Fitting a nanobody to an ABC transporter subunit

A phenylalanine on one helix anchors a greasy patch of the target, the ATP-binding protein of a peptide ABC transporter from Bdellovibrionota.

Target sequence: MISIKQLNKSYKVGEITTTIIKELDLNVDQGEFMAIVGPSGSGKSTLLNLIGCLDRPDQGQILIDGTDVTKLTNKESSRFRAEHLGFIFQDFNLIESFTVFENIEFPLSTILKQKNTRAKVESILDAIGMSEQIDKYPDQLSGGQKQRVAVARALVVEPQIILADEPTANLDSLSAQKVLELMKMMQKKFKTTFIFSTHDEKIMRVAERIVTLQDGAIVKDTKEMK

Starting nanobody: QVQLVESGGGLVQPGGSLRLSCAASGSISRYNVMGWYRQAPGKQRELVAHISSRGSTRYADSVKGRFTISRDNAKNTVYLQMNSLKPEDTAVYYCNEQQILLNEYGFLKPSEYESWGQGTQVTVSS

Computed backbone of the complex, before any changes:
């Protein structure tokens, strides 16, 4: 599914270069439910952004289903993200003036230009337990409900990969656990590869594979432990 | 980049009706939210109603059942039918438009800038 080879990424501010990702190798199989863990500054979000085609590496290669995404033009990259990748963010990124329905439906109509989208959105709302909130606005939802909508929005285009950057950081402990359980249930239902970053060790109970980053390198990977 | 022109305000007796119109021109996104806000003297601007390009509507509690928002997407025009008007509805009514944009990465994001009309006065007095 994902093959990462010799990935390097640095920041340059004036004359100072700070290396964020250091010669990283990682393989992710289809349908994995993987957590990337580590302290702030370890490179978790940078790694997700590189996999998500939101940034380009300085060196190395990223293959997603045989496509070298590091060689895509900006236009090709935008299309690849729209068709193959889904994103879940810490701050939900819901459009406050849109209903729950509109927040979820919009990628289908805007990006994929599909028509007659209601049945698909209703189906995913049923799957996440939010059919009764279809006409509500984000300010009428709890944080956990907002993140459930964000999960549904990411999944509605049926991407191959979901990338979730600190998806529970703005949630209380109980809501965070419920959202993680929802993501795992959805990963099994859609057979989607999930990769998420977190500081929260409670997430280890739900993740099937845990990759630990420190100072831009993998220092532990539960798949490699035998 | 969006210009908004309101019309239809005026003086009306309590219990009367008015219909406001707002025509949008310029670079109009297929996905936007248009609506009406009002501001009485000495008070903060408040939402009256808005309607998305998909037809979803929201109303302030104070106007529910009396006001109806609608839009004509072919004309890029939004309408506010105001029935059973009360003296407390007296205000300057502003048309508003917020575009929902895709950034260069394909994520949906509201525009940092809302477009506002110049306002139209509605006065309800005997």
């Amino acid at each position: 599914m994902i093959s990462i080879k010799q990935l390097n990424k640095s920041y340059k501010v004036g004359e100072i270069t700070t290396t964020i990702i250091k010669e990283l190798d990682l393989n992710v199989d289809q349908g994995e439910f993987m957590a990337i863990v580590g302290p702030s500054g370890s490179g978790k979000s940078t790694l997700l952004n590189l996999i998500g085609c939101l940034d380009r590496p300085d060196q190395g290669q990223i293959l997603i289903d045989g496509t070298d995404v590091t060689k895509l033009t900006n236009k090709e990259s935008s299309r690849f993200r729209a068709e193959h990748l889904g994103f879940i963010f810490q701050d939900f990124n819901l459009i406050e003036s849109f209903t729950v329905f509109e927040n979820i439906e919009f990628p289908l109509s805007t990006i994929l230009k599909q028509k007659n989208t209601r049945a698909k959105v209703e189906s995913i709302l049923d799957a996440i337990g939010m059919s009764e909130q279809i006409d509500k606005y984000p300010d009428q939802l709890s944080g956990g409900q907002k993140q459930r909508v964000a999960v549904a929005r990411a999944l509605v285009v049926e991407p191959q990969i979901i990338l979730a950057d600190e998806p529970t950081a703005n949630l209380d402990s109980l809501s965070a656990q419920k959202v993680l359980e929802l993501m795992k249930m959805m990963q099994k239902k859609f057979k989607t590869t999930f990769i998420f970053s977190t500081h929260d060790e409670k997430i280890m109970r739900v993740a099937e594979r845990i990759v630990t980053l420190q100072d831009g390198a993998i220092v532990k990977d539960t798949k490699e432990m035998k | 980049q969006v210009q908004l022109v309101e019309s239809g305000g005026g003086l009306v007796q309590p219990g009367g009706s008015l219909r406001l119109s707002c025509a949008a021109s310029g670079s109009i996104s297929r996905y936007n939210v248009m609506g009406w806000y009002r501001q009485a003297p000495g008070k903060q601007r408040e939402l009256v109603a808005h309607i998305s390009s998909r037809g979803s509507t929201r109303y302030a509690d104070s106007v529910k059942g009396r006001f109806t928002i609608s839009r004509d997407n072919a004309k890029n025009t939004v309408y506010l039918q105001m029935n059973s008007l009360k003296p407390e509805d007296t205000a300057v009514y502003y048309c508003n438009e917020q575009q929902i944009l895709l950034n260069e990465y394909g994520f949906l994001k509201p525009s940092e800038y809302e477009s506002w009309g110049q306002g139209t006065q509605v006065t309800v007095s005997s």

That residue is the target's Phe106, with numbering sequential along each chain rather than by antibody convention. Every structure and binding effect here is computed, not measured. Each trial modifies the best design so far and is compared with it.

Q: With Tyr31 to His and Ser56 to Glu, is the nanobody predicted to hold on more tightly?

A: Seemingly not; its grip loosens sharply, and no reliable pose emerges. In CDR1, Tyr31 lay against the target's Phe106 and Thr110. In CDR2, Ser56 hydrogen-bonded to the target's Glu102, which might repel a glutamate.

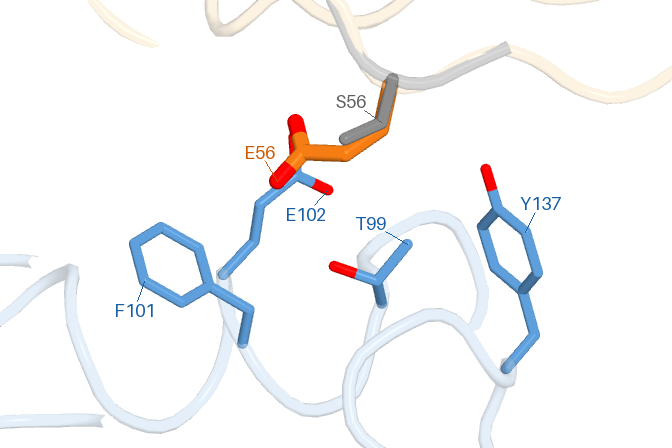
Ser56 to Glu, overlaid on the earlier pose near target Glu102 and Tyr137, with the old side chain gray, the new orange and target residues blue. Only one of the repeated predictions is pictured each time, with dashes for its possible hydrogen bonds; only those that persist from model to model count as bonds in the text.

Q: Do Ser52 to Asn, Ser56 to Tyr and Tyr105 to Phe tighten or loosen predicted binding?

A: They loosen it greatly, leaving the placement uncertain. Both serines hydrogen-bonded to the target's Glu102, and larger groups may not fit. In CDR3, Tyr105 met the target's Leu54 and Arg81.

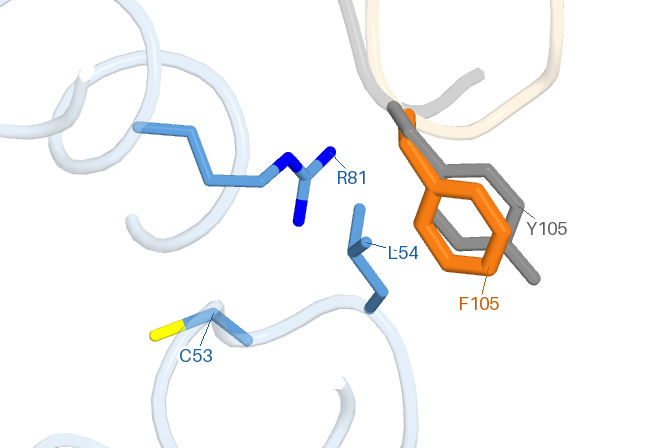
Tyr105 to Phe, near target Leu54 and Arg81.

Q: A variant with Ser52 to Thr, Ser56 to Asn and Thr57 to Ala is predicted to bind about equally: true or false?

A: False; it fares worse, with no dependable pose. Thr57 only grazed the target's Tyr137, so suspicion falls on the serines, whose polar replacements may miss the target's Glu102.

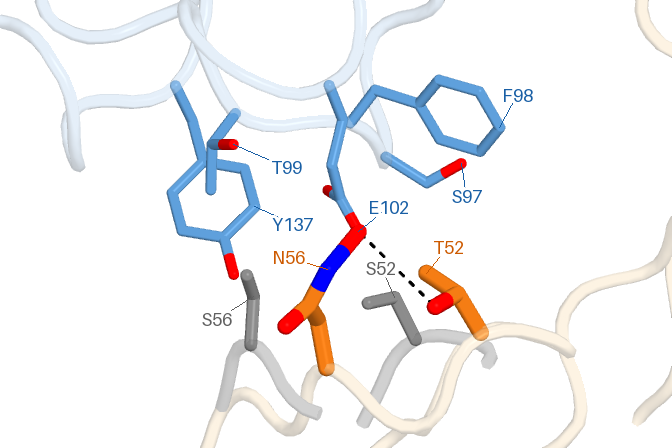
Ser56 to Asn and Ser52 to Thr, near target Phe98 and Glu102.

Q: How do Tyr31 to His, Arg58 to Tyr and Tyr105 to Trp affect predicted binding strength?

A: It falls steeply, and the pose is unresolved. Arg58 rested on the target's Tyr137 and formed a salt bridge with its Asp139, which tyrosine cannot do. The other substitutions may also contribute.

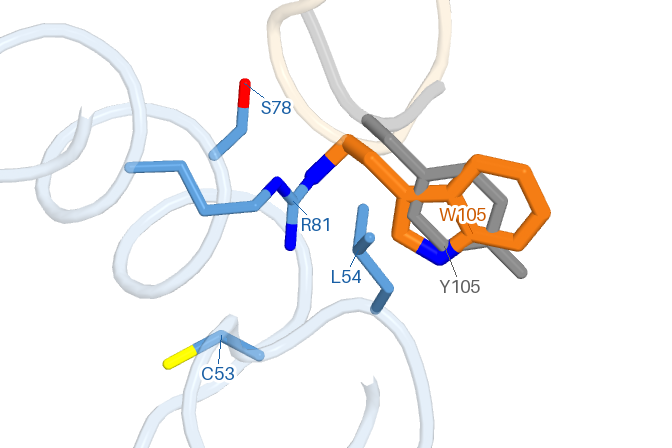
Tyr105 to Trp, near target Leu54 and Arg81.

Q: Do Lys109 to Arg and Tyr113 to Glu hurt predicted binding?

A: No, they help, and both are kept. Neither CDR3 position had a steady contact. Arg109 now lays its side chain against the target's Asn93, a possible source of the gain, while Glu113 stays free. The binder's Leu108 leaves the target's Ile95.

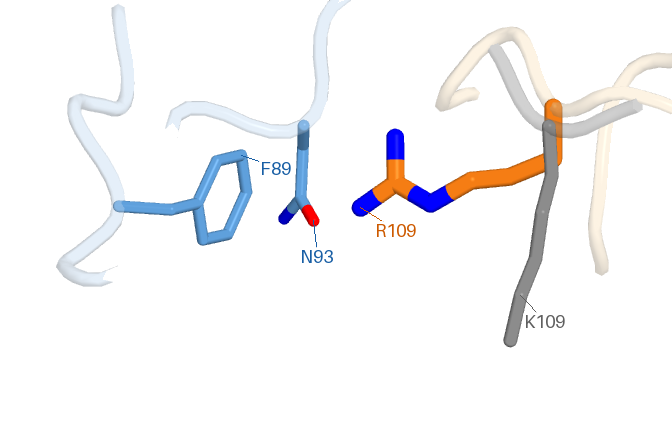
Lys109 to Arg, near target Phe89 and Asn93.

Q: Would Val33 to Ile, Ile100 to Arg and Leu108 to Met leave predicted binding unaffected?

A: No, it would drop heavily, without a trustworthy pose. Val33 touched the target's Ser97 and Phe98, and Leu108 its Phe106. Ile100 nestled among the target's Ile95, Phe98 and Phe106, probably a poor home for a charge.

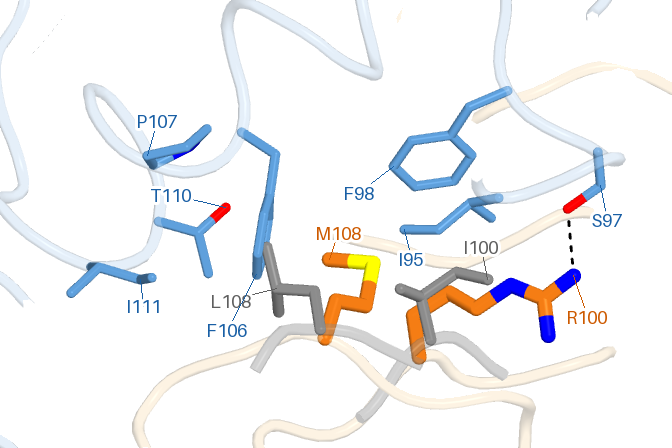
Leu108 to Met and Ile100 to Arg, near target Ile95, Phe98 and Phe106.

Q: Is the expected hold firmer with Arg58 to Pro, Tyr105 to Phe and Phe107 to Tyr?

A: Seemingly not; it is much weaker, and the fit is uncertain. Proline cannot pair with the target's Asp139. Tyr107 also brings a hydroxyl to where phenylalanine met the target's nonpolar Leu54, Phe87 and Phe89.

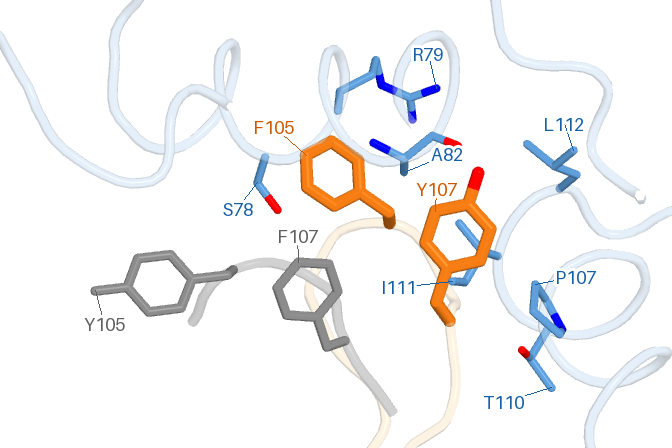
Phe107 to Tyr and Tyr105 to Phe, overlaid on the earlier pose, with target Ser78, Ala82 and Ile111.

Q: With Arg58 to Leu, Ile100 to Thr and Leu108 to Phe, is modelled binding tighter or looser?

A: Far looser, with no convincing pose. Position 58 loses its charge, position 100 becomes more polar beside the target's Phe98, and position 108 grows against its Phe106. Any could be responsible.

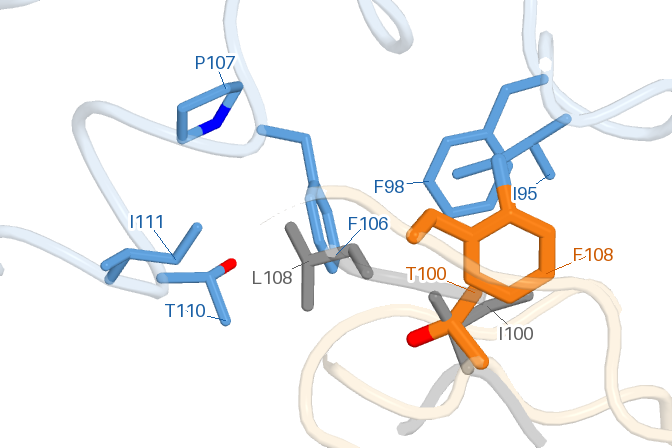
Leu108 to Phe and Ile100 to Thr, near target Ile95, Phe98 and Phe106.

Q: Arg58 to Val with Leu108 to Tyr leaves predicted binding about equal: true or false?

A: False; it is far worse, and the nanobody cannot be placed reliably. Valine forfeits the salt bridge to the target's Asp139, and tyrosine may crowd its Phe106.

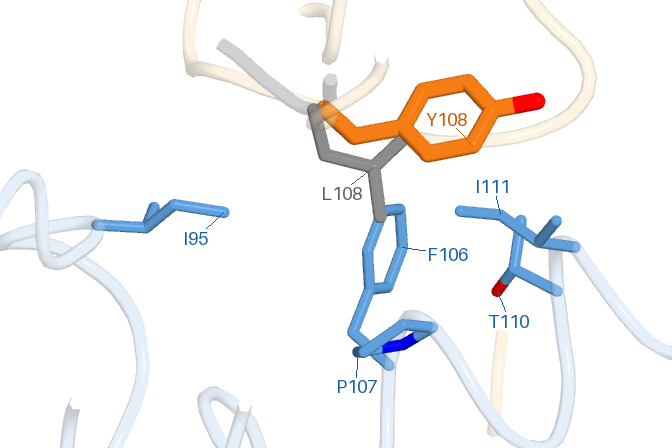
Leu108 to Tyr, near target Ile95 and Phe106.

Q: What is the computed impact of Leu102 to Tyr, Phe107 to Asp and Arg109 to Glu?

A: Predicted binding decreases greatly, and the pose is in doubt. Leu102 touched the target's Ile111, and Arg109 its Asn93. Aspartate seems especially ill suited to the target's greasy Leu54, Phe87 and Phe89.

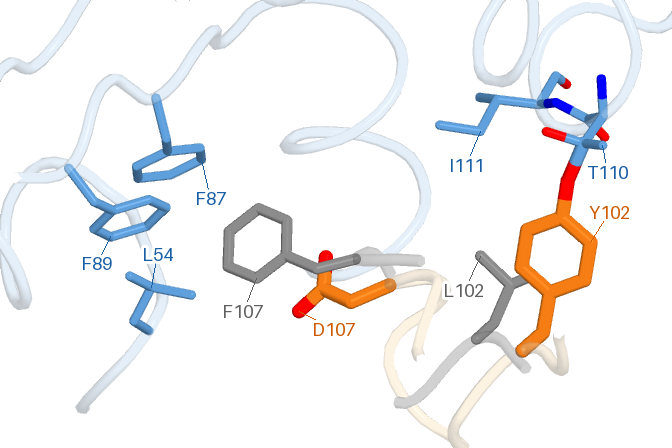
Phe107 to Asp and Leu102 to Tyr, near target Phe87, Phe89 and Ile111.

Q: Do Tyr31 to Ile, Arg54 to Gly and Tyr105 to Leu harm expected binding?

A: No, they improve it and are carried forward. Ile31 keeps the target's Phe106 and Thr110 and adds its Phe98. Leu105, like tyrosine, touches the target's Leu54 and bonds through its backbone to the target's Arg81.

Gly54 surrenders arginine's salt bridge to the target's Glu105, hydrogen bond to its Ser109 and contact with its Phe106. The binder's Pro110 also leaves the target's Ile95. Better nonpolar fit may outweigh these losses, though no substitution is tested alone.

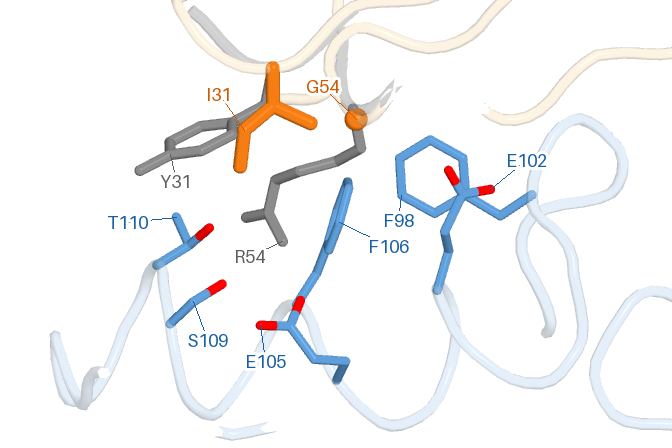
Tyr31 to Ile and Arg54 to Gly, near target Phe98, Glu105 and Phe106.

Q: Would predicted binding be unchanged by Ile31 to Tyr, Glu104 to Gly and Phe107 to Tyr?

A: No, it would fall a long way. Tyr31 gives up the target's Phe98. Tyr107 keeps the target's Phe89 but loses its Leu54 and Phe87, perhaps because of the hydroxyl. The backbone bond to the target's Arg81 passes from Leu105 to Gly104, and Arg109 leaves the target's Asn93. New contacts by the binder's Ile100 and Pro110 apparently cannot compensate.

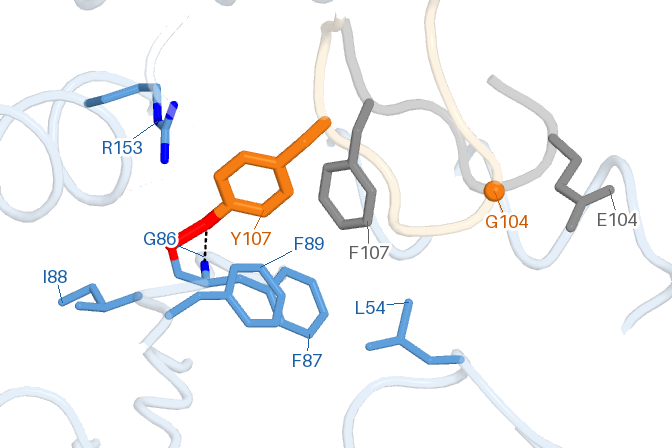
Phe107 to Tyr and Glu104 to Gly, near target Leu54, Phe87 and Phe89.

Q: Do Ser56 to Ala and Leu105 to Tyr give a tighter modelled grip?

A: Seemingly not; it slackens greatly, with no settled pose. Earlier designs accommodated Tyr105, so the likelier cause is losing the serine hydroxyl that bonded to the target's Glu102.

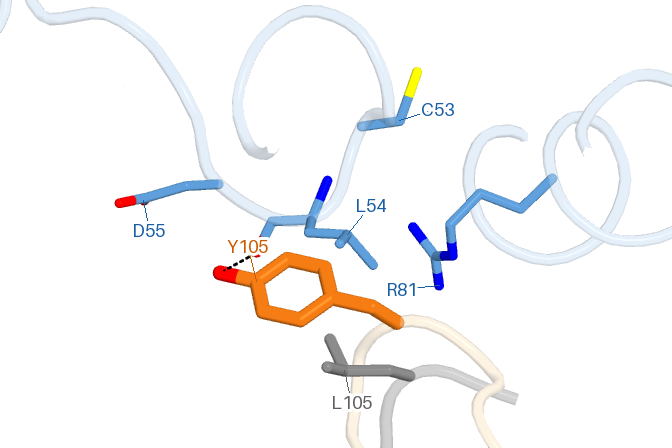
Leu105 to Tyr, near target Leu54 and Arg81.

Q: Is binding expected to be tighter or looser with Leu105 to Val, Phe107 to Ile and Glu114 to Asp?

A: Tighter, and all are kept. The pose shifts, and Val105 takes over the target's Leu54, Phe87 and Phe89, though it drops leucine's backbone bond to the target's Arg81. Ile107 moves to the target's Phe89 and Asn93, while position 114 stays free. Smaller branched side chains may let CDR3 seat better.

The binder's Arg30, Ser52 and Leu102 gain the target's Thr110, Phe98 and Pro107, respectively. Its Ile31, His50 and Gln98 lose the target's Thr110, Tyr137 and Ser97.

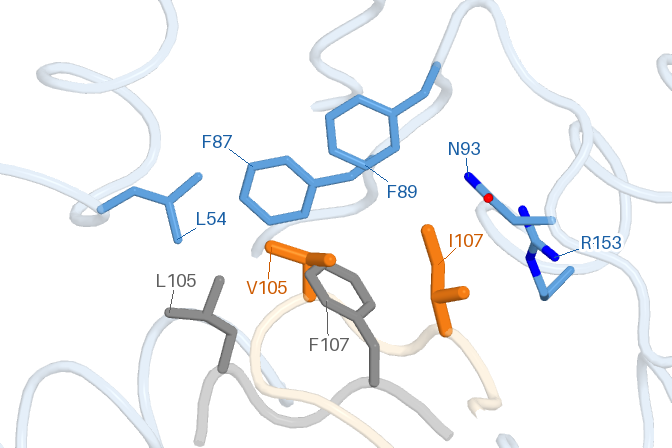
Leu105 to Val and Phe107 to Ile, with the old binder overlaid on the new pose, near target Leu54, Phe87 and Phe89.

Q: Ser111 to Glu with Glu112 to Ala makes little difference to predicted binding: true or false?

A: False; it becomes far weaker. Neither CDR3 position holds the target before or after, so direct contacts offer no explanation. The pose shifts, undoing the recent gains of the binder's Arg30, Ser52 and Leu102.

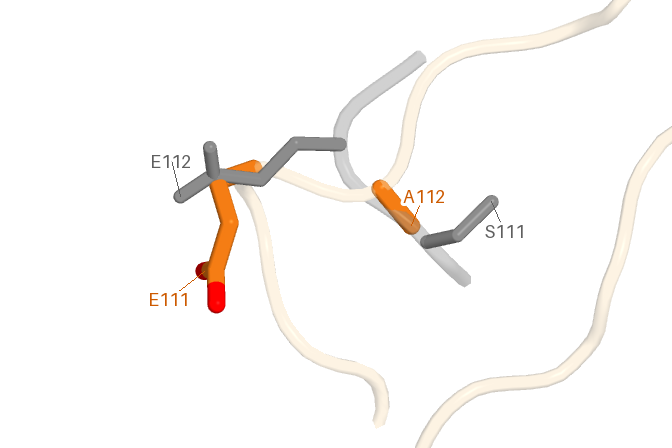
Ser111 to Glu and Glu112 to Ala, with the old binder overlaid on the new pose and no target residue close enough to draw.

Q: What do Gly54 to Ala and Gly106 to Ala do to computed binding strength?

A: It decreases sharply. Both glycines only brushed the target, but the pose moves: the binder's Ile31 trades the target's Phe106 for its Thr110, Arg30 loses that threonine, and Ser52 leaves the target's Phe98. Added methyl groups may disturb loop shape.

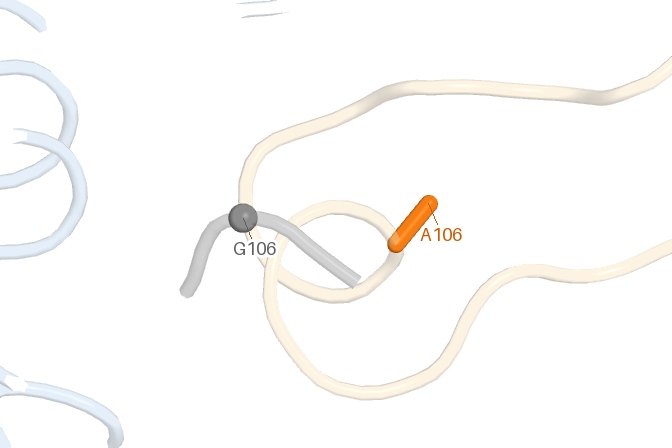
Gly106 to Ala, with the old binder overlaid on the new pose and no target residue within drawing range.

Q: Do Val33 to Ser, Ser53 to Tyr and Gly54 to Lys hurt modelled binding?

A: Yes, badly. Ser33 hydrogen-bonds to the target's Ser97, Tyr53 reaches its Phe98, and Lys54 forms a salt bridge with its Glu105. However, valine's nonpolar contacts vanish, Leu102 leaves the target's Pro107 and Thr110, and Arg30 loses its bond to that threonine. The lost contacts seem to matter more.

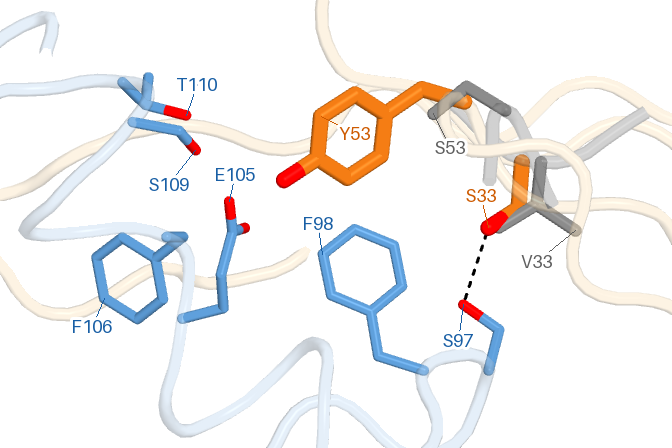
Ser53 to Tyr and Val33 to Ser, near target Ser97, Phe98 and Phe106.

The best design overall carries Tyr31 to Ile, Arg54 to Gly, Tyr105 to Val, Phe107 to Ile, Lys109 to Arg, Tyr113 to Glu and Glu114 to Asp. It is predicted to bind far better than the start, with a confidently modelled interface.

Final sequence: QVQLVESGGGLVQPGGSLRLSCAASGSISRINVMGWYRQAPGKQRELVAHISSGGSTRYADSVKGRFTISRDNAKNTVYLQMNSLKPEDTAVYYCNEQQILLNEVGILRPSEEDSWGQGTQVTVSS

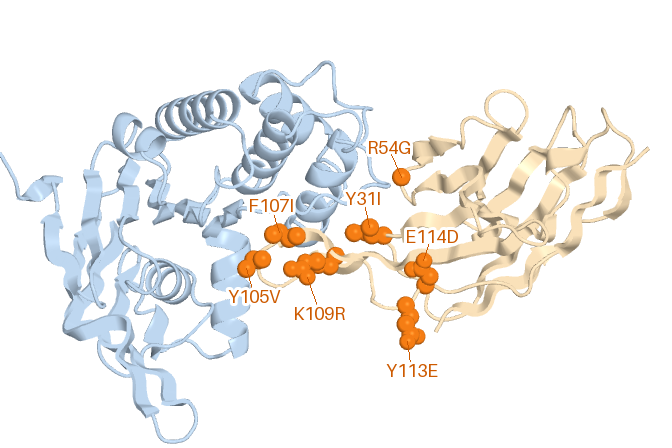
The final complex, with the target pale blue, the binder pale orange and side chains that differ from the start as orange spheres.

The predictions favor aliphatic side chains on this target's greasy surfaces. The binder's Ile31, Val33, Ile100, Leu102 and Leu108 cover the region around the target's Phe98 and Phe106, while its Val105 and Ile107 serve the patch around the target's Phe89.

At the edges, they favor specific polar partners: the binder's Ser52 and Ser56 for the target's Glu102, Arg58 for its Tyr137 and Asp139, Glu104 for its Arg81, and Arg30 for its Ser109 and Thr110.

Since substitutions always come in groups, the cautions are inferences. The predictions disfavor replacing those serines or Arg58, putting charged or polar groups at binder positions 100 and 107, and adding bulk at 108. In the final pose, they also favor keeping the binder's Gly54, Gly106, Ser111 and Glu112, although these scarcely meet the target, if at all.